Engineer: The target is a PaaI family thioesterase from an Actinomycetota bacterium, possibly a single domain of it.

Its sequence is: MDAPTQETPEEFEARRRAAEDLAAAVRALADAAVGTAVDPAVVRGTADAVRALAARLGARTTDDPYADLVRRPVDPAVPQDPMPINPIIGDCSPNRPDVTLGYRDGEVHGRACLTRRFTGPPGFAHGGITAMLADQIVAVTPGAAGRRGAITKSLAVRYRRPVPIGRELTLWGVCTPDGDDMTARFTISVADDLAIEGTAVLVPFDRMRTRRGA

The starting minibinder, 92 residues long, is: GPMTQDQVYLMAALQMLGKLDSDDPDFQHVKRVLASGKNPTPAEAKLIQKALKDLLKDAEKGGGWEAFKALLRKAINASPEELRRMIEEVFS

Modelled complex:
Amino acid sequence: MDAPTQETPEEFEARRRAAEDLAAAVRALADAAVGTAVDPAVVRGTADAVRALAARLGARTTDDPYADLVRRPVDPAVPQDPMPINPIIGDCSPNRPDVTLGYRDGEVHGRACLTRRFTGPPGFAHGGITAMLADQIVAVTPGAAGRRGAITKSLAVRYRRPVPIGRELTLWGVCTPDGDDMTARFTISVADDLAIEGTAVLVPFDRMRTRRGA
Amino acid sequence: GPMTQDQVYLMAALQMLGKLDSDDPDFQHVKRVLASGKNPTPAEAKLIQKALKDLLKDAEKGGGWEAFKALLRKAINASPEELRRMIEEVFS
């Protein structure tokens, strides 16, 4: 009643697709910016244009981009569905790497390719970036098992081998009950070679008796 | 004074070796040497070269970054005494 015209499902999807397309365009710009070898005058002019675009987009912003962009109802089979602006898997996040996670046989399986904007040491992904990836893998493991989400209480990451920029990564994770909590395990591999592995302790939302939120 | 590109890259490689967690006892020895703050002996420099060979294999799996790979090859092919001096210069 206070909002007599509600957004139709068709209008929401059009707005959501526009947000997704914008996020993808910004990611492409960020990738191109790292290590561009074009004329410095073009680089400087591009910076000015990007500042102008940022001012235009920032002229009006929502107080709650989660609520604004989440599909209702959320599909429990799609890991990123409840988290449209998540920095690792969110479809509307301009920050996310090229990452896909899915559920298969009670486990999380996925792939990633970290582009040079995620470089730490020369030729390799920053360890904090791979730790964020690991955190997101374990965070969605309860959903793979048909459980509601959880909060990561602790995360332990082992850097067995460095992760090369531009290589296809294989992602895996699973959780199992562990008393009132859950224990998760994950791996990140380059081809068949293990690069990153570890564990996490997760606290399920339904044990916490909180509403599913943003 | 300012560091050369090779010195910056060698420092990055050594920092990476300190971060990696391998079960290889020789690699764990390298980590202890690097953490000690003391200049490595020539025997220890040889162990560092072995670790740099493994790092180069990982780096060769990716494309590009040829200046960094060239630094790794230079460090691997140096005599242990020469590598020792290169490391000392990075930390001085």

What is the site like?

Analyst: It combines a nonpolar loop patch, around target P122, F124 and P162, with an arginine-rich stretch, R158, Y159, R160 and R161, running from a strand into a loop. None of these binders has been made or tested, so all structures and outcomes are predictions.

Engineer: The first trial is G63E, at a binder loop glycine with no lasting target contact. Does it make the binder stick better?

Analyst: Yes, it is predicted to improve binding, and it becomes the running best. E63 forms no lasting contact either, so contacts don't explain the gain, though negative charge may suit this basic site.

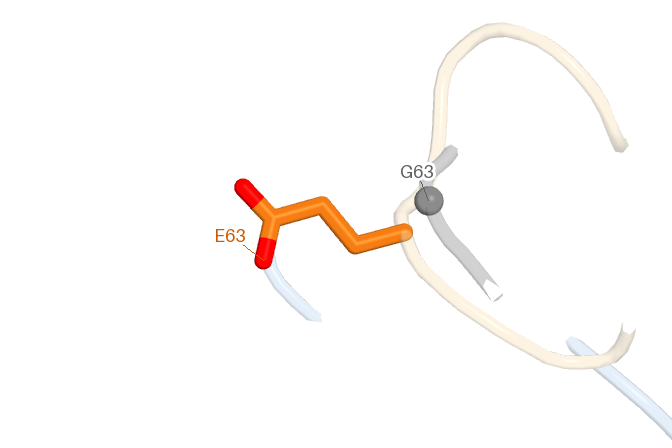
G63E, with the old residue gray and the new one orange; target residues, blue in close-ups, are too distant to appear here. Only one of the repeated predictions is pictured each time, with dashes for its possible hydrogen bonds; only those that persist from model to model count as bonds in the text.

Engineer: Binder loop residue D23 forms salt bridges with target R158 and R160, while E63 has no partner. How does D23N+E63Q change affinity?

Analyst: It probably lowers it, by the prediction, so both are dropped. N23 only grazes R160 and Q63 stays free, although binder D21 gains a bridge to R160. Losing the D23 bridges is a plausible cause, but two charges disappear together.

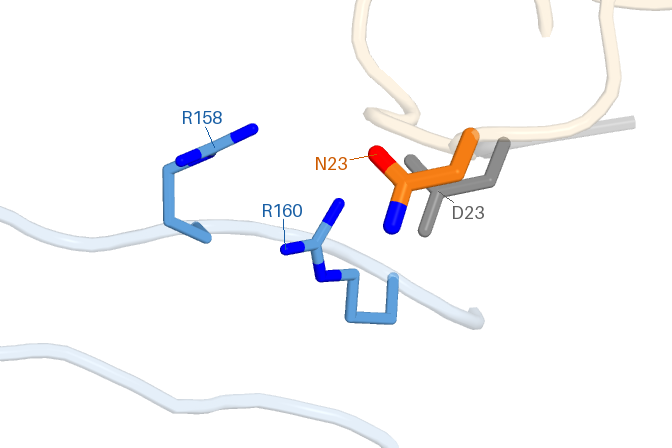
D23N beside target R158 and R160.

Engineer: L55, in binder helix 3, rests against target F124. Does the L55I variant bind more tightly than the running best?

Analyst: No, less tightly in the prediction, so leucine stays. I55 touches target P162 as well as F124, so lost contacts aren't the explanation. Isoleucine branches close to the backbone, which may suit this helix less well.

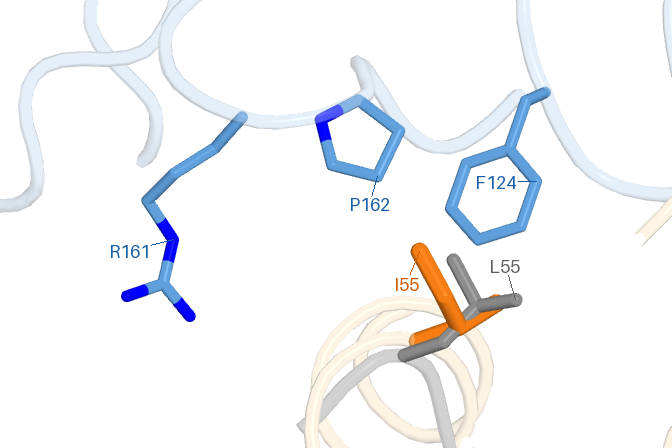
L55I with target F124, R161 and P162.

Engineer: Binder loop residue W65 lies across target T119, P122 and G123. Does W65D make the binder stick better?

Analyst: Yes, predicted binding improves, and D65 is kept. It touches only P122, but binder E63 now makes a backbone-to-backbone hydrogen bond with target I165 and meets G166. Removing the bulky ring may let the loop settle closer.

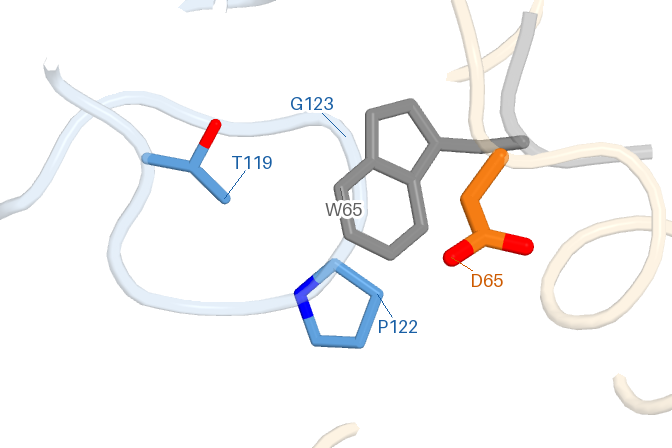
W65D with target T119, P122 and G123.

Engineer: D58, in binder helix 3, sits against target F124 and P162 and forms a salt bridge with R161. How does D58N change affinity?

Analyst: Predicted affinity falls sharply, so D58 stays. The variant cannot be placed reliably, leaving its contacts unknown. Asparagine has nearly the same shape without the charge, which suggests the bridge to R161 matters greatly.

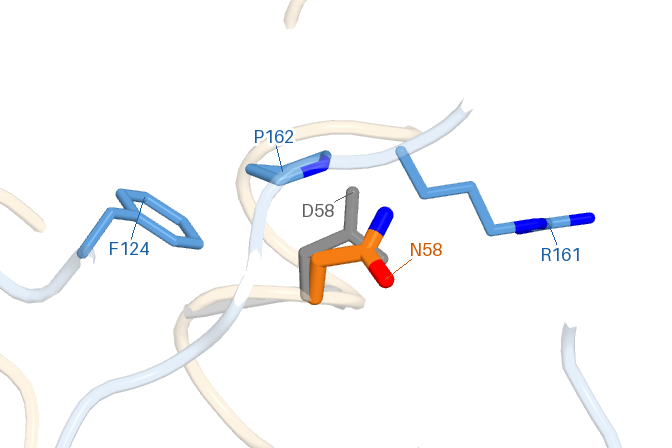
D58N with target F124, R161 and P162.

Engineer: Binder loop residue D21 pairs with target R158 and R160, and makes backbone hydrogen bonds with Y159 and R160. F68, in binder helix 4, touches target P122 and F124. Does D21A+F68E bind more tightly than the running best?

Analyst: No, it is predicted to bind far less tightly and is discarded. No dependable binding arrangement emerges. Alanine cannot form salt bridges, and glutamate brings charge to a nonpolar patch, so either could be responsible.

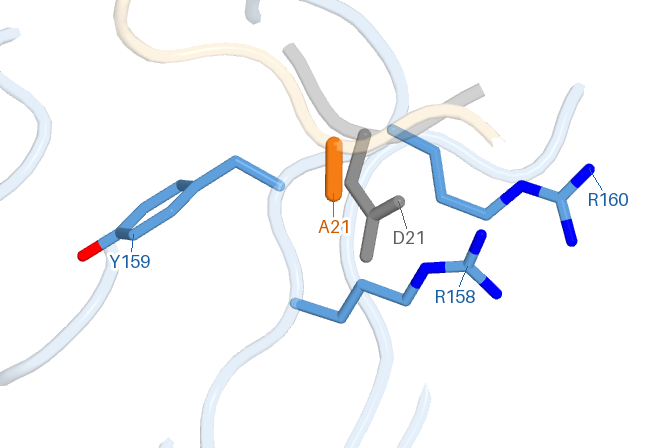
D21A with target R158, Y159 and R160.

Engineer: Binder D65 touches target P122. Does D65I make the binder stick better?

Analyst: No, computed binding worsens, and aspartate remains. Isoleucine touches the same proline, so the contacts give no clear reason. This loop may prefer a small, polar or acidic residue.

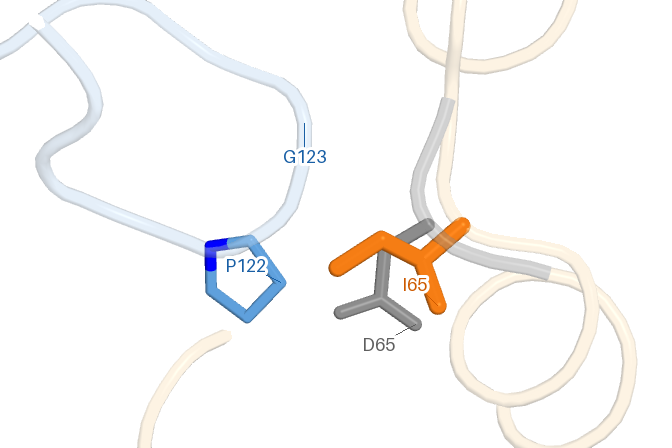
D65I beside target P122 and G123.

Engineer: In binder helix 3, D54 brushes target R161 and L55 rests on F124. How does D54E+L55I change affinity?

Analyst: It is expected to lower it, so neither is kept. E54 gains a salt bridge and a backbone hydrogen bond with R161, while I55 again meets F124 and P162. L55I is unfavorable alone, and the longer acid apparently fails to compensate.

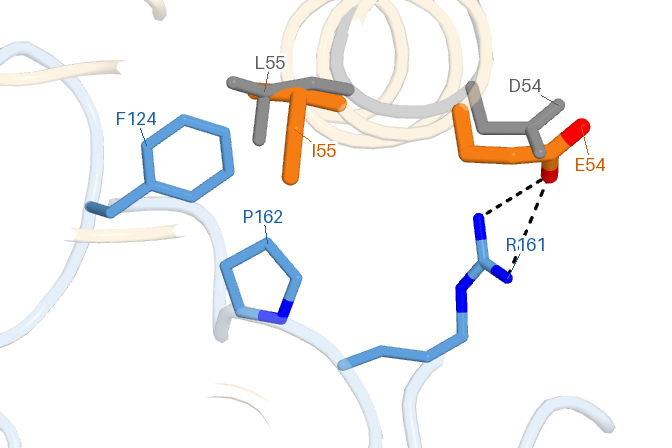
D54E+L55I with target F124, R161 and P162.

Engineer: Binder loop residue G62 only skims target P164, I165 and R167. Does the G62Y variant bind more tightly than the running best?

Analyst: No, less tightly as modelled, so glycine stays. Tyrosine lies against target P164, R167 and V190, but binder A12 loses target P122, and binder L55 and D58 lose F124. Binder K61 also approaches the like-charged target R161. The ring seems to win its contacts by shifting the binder.

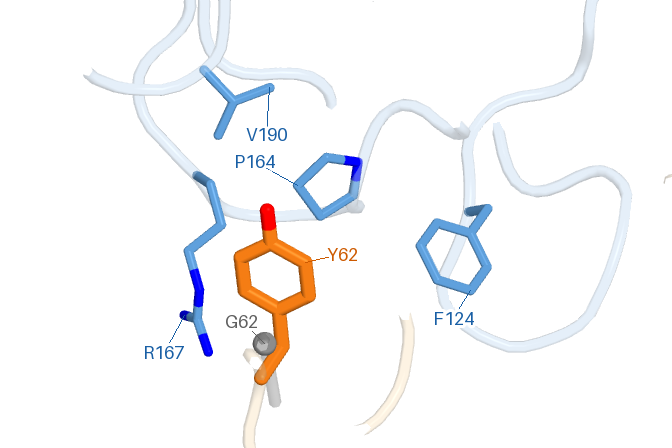
G62Y with target F124, P164, R167 and V190, the old binder overlaid on the new pose.

Engineer: Binder E63 hydrogen-bonds to the backbone of target I165 and touches G166. Does E63R make the binder stick better?

Analyst: No, predicted binding is worse, and E63 is retained. R63 loses both interactions and merely brushes I165. A positive side chain may be unwelcome among the target's arginines, drawing the backbone away with it.

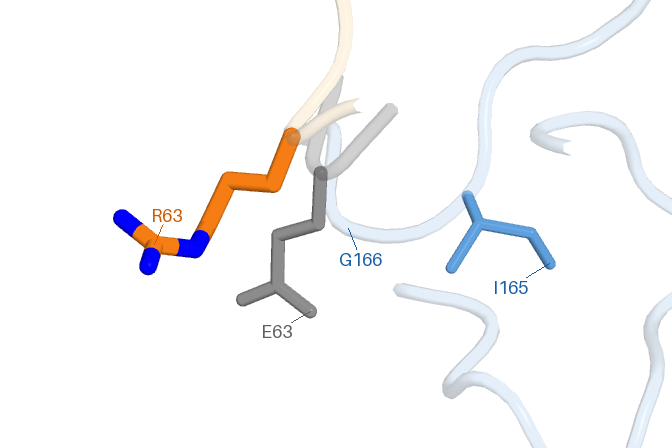
E63R beside target I165 and G166.

Engineer: Binder K69, in helix 4, and F91, in helix 5, have no persistent target contacts. How does K69A+F91R change affinity?

Analyst: It probably raises it, according to the prediction, and both join the running best. Neither new residue engages the target, and binder A12 loses its contact with target P122. The contacts don't explain the gain, and neither mutation can be credited alone.

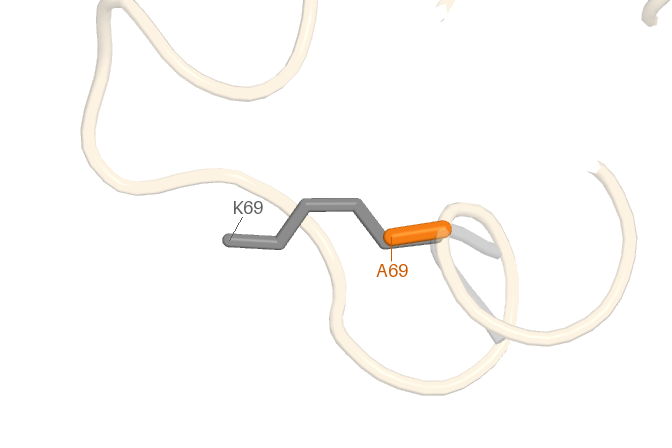
K69A, with no target residue near enough to draw.

Engineer: Binder D23 still bridges target R158 and R160. Does the D23A variant bind more tightly than the running best?

Analyst: No, less tightly by the prediction, so D23 stays. Alanine loses both bridges, and binder D21 again picks up R160. As with asparagine, a neutral residue here seems to leave one acid doing the work of two.

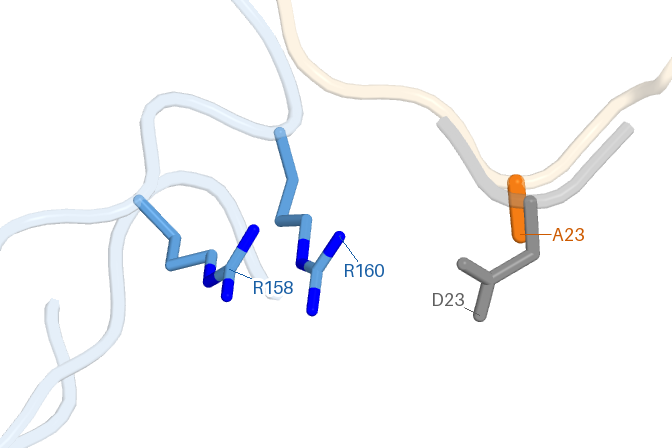
D23A beside target R158 and R160.

Engineer: Binder D65 still touches only target P122. Does restoring tryptophan with D65W make the binder stick better?

Analyst: No, predicted binding is much worse, so D65 remains. Tryptophan regains target T119 and G123, binder A12 recovers P122, and binder D54 gains a backbone hydrogen bond with R161. However, binder E63 loses target I165 and G166, and binder D23 loses its R158 bridge. Bulk here appears to cost more valuable interactions elsewhere.

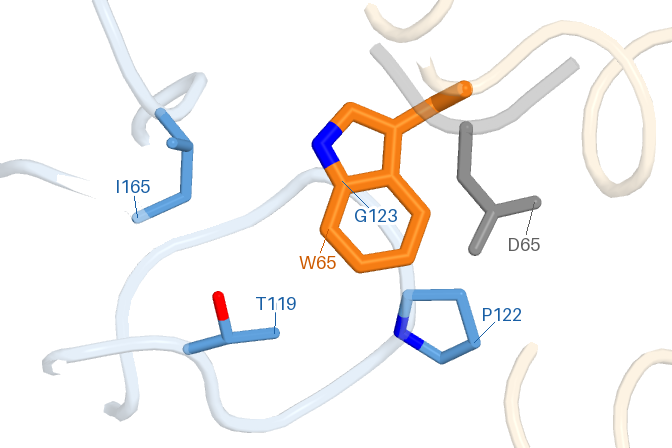
D65W with target T119, P122, G123 and I165.

Engineer: Binder loop residue L20 nestles among target Y159, R161 and P162, while binder D54 grazes R161. How does L20E+D54K change affinity?

Analyst: Computed affinity drops steeply, and both are rejected. There is no trustworthy placement to inspect. Burying a charge where leucine sits could be costly, as could putting lysine near R161, but this trial cannot separate them.

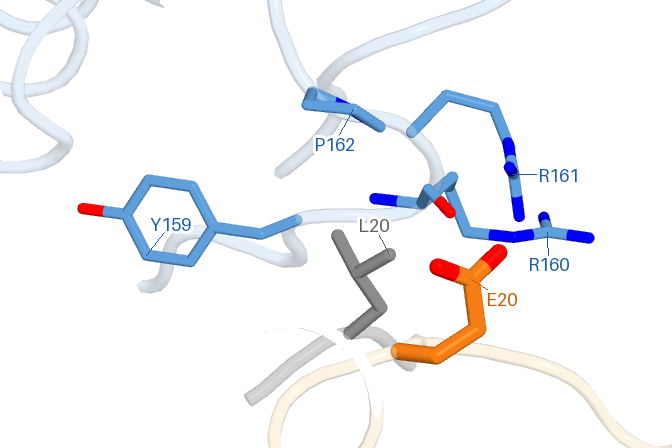
L20E with target Y159, R160, R161 and P162, the variant overlaid on the earlier design's pose.

Engineer: K19, in binder helix 1, now only brushes target Y159, and binder D65 meets P122. Does K19Q+D65Y bind more tightly than the running best?

Analyst: No, far less tightly as modelled, so neither carries forward. Q19 still brushes Y159. Y65 hydrogen-bonds to target T119 and touches P122, G123 and I165, but binder K61 loses its backbone hydrogen bond to target R167. That fits the apparent penalty for bulk at 65, though K19Q may contribute.

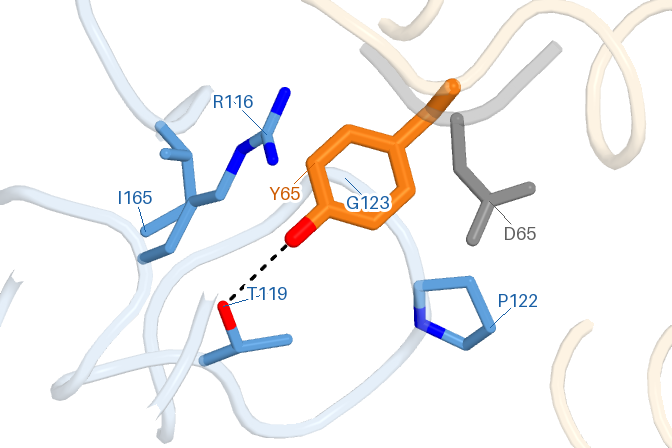
D65Y with target R116, T119, P122, G123 and I165.

Engineer: A59, in binder helix 3, touches target F124. Does A59L make the binder stick better?

Analyst: Yes, it is predicted to improve binding and is kept. Leucine retains F124 and also reaches target G123, probably filling nonpolar space that alanine leaves open.

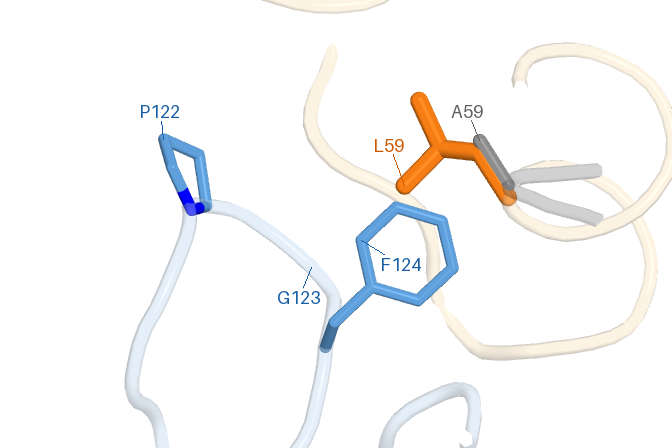
A59L with target P122, G123 and F124.

Engineer: Which design is best overall?

Analyst: The one carrying A59L+G63E+W65D+K69A+F91R. Its predicted binding is far better than the starting design's, and its interface is modelled with confidence.

Its sequence is: GPMTQDQVYLMAALQMLGKLDSDDPDFQHVKRVLASGKNPTPAEAKLIQKALKDLLKDLEKGEGDEAFAALLRKAINASPEELRRMIEEVRS

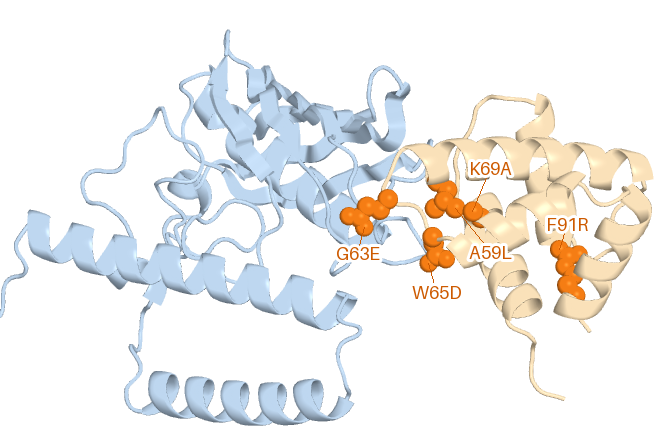
The final complex, with the target pale blue, the binder pale orange and the side chains changed from the start as orange spheres.

Engineer: What does this target want from a binder?

Analyst: The predictions favor a nonpolar center bordered by acids. Binder Y9, M16, L20, L55, L59 and F68 cover the patch around target P122, F124 and P162, with leucine preferred over isoleucine at 55 and over alanine at 59.

Binder D21 and D23 meet target R158 and R160, and binder D58 pairs with R161. In the final model, binder E63 bridges to target R116 and holds the I165 backbone, while binder K61 pairs with target D193.

The predictions also favor a compact binder loop, with glycine at 62 and aspartate at 65. They argue against neutralizing the bridging acids, making 63 positive and, less certainly, putting charge at 20 or 68. They also discourage large loop side chains that gain local contacts while disturbing the rest of the interface.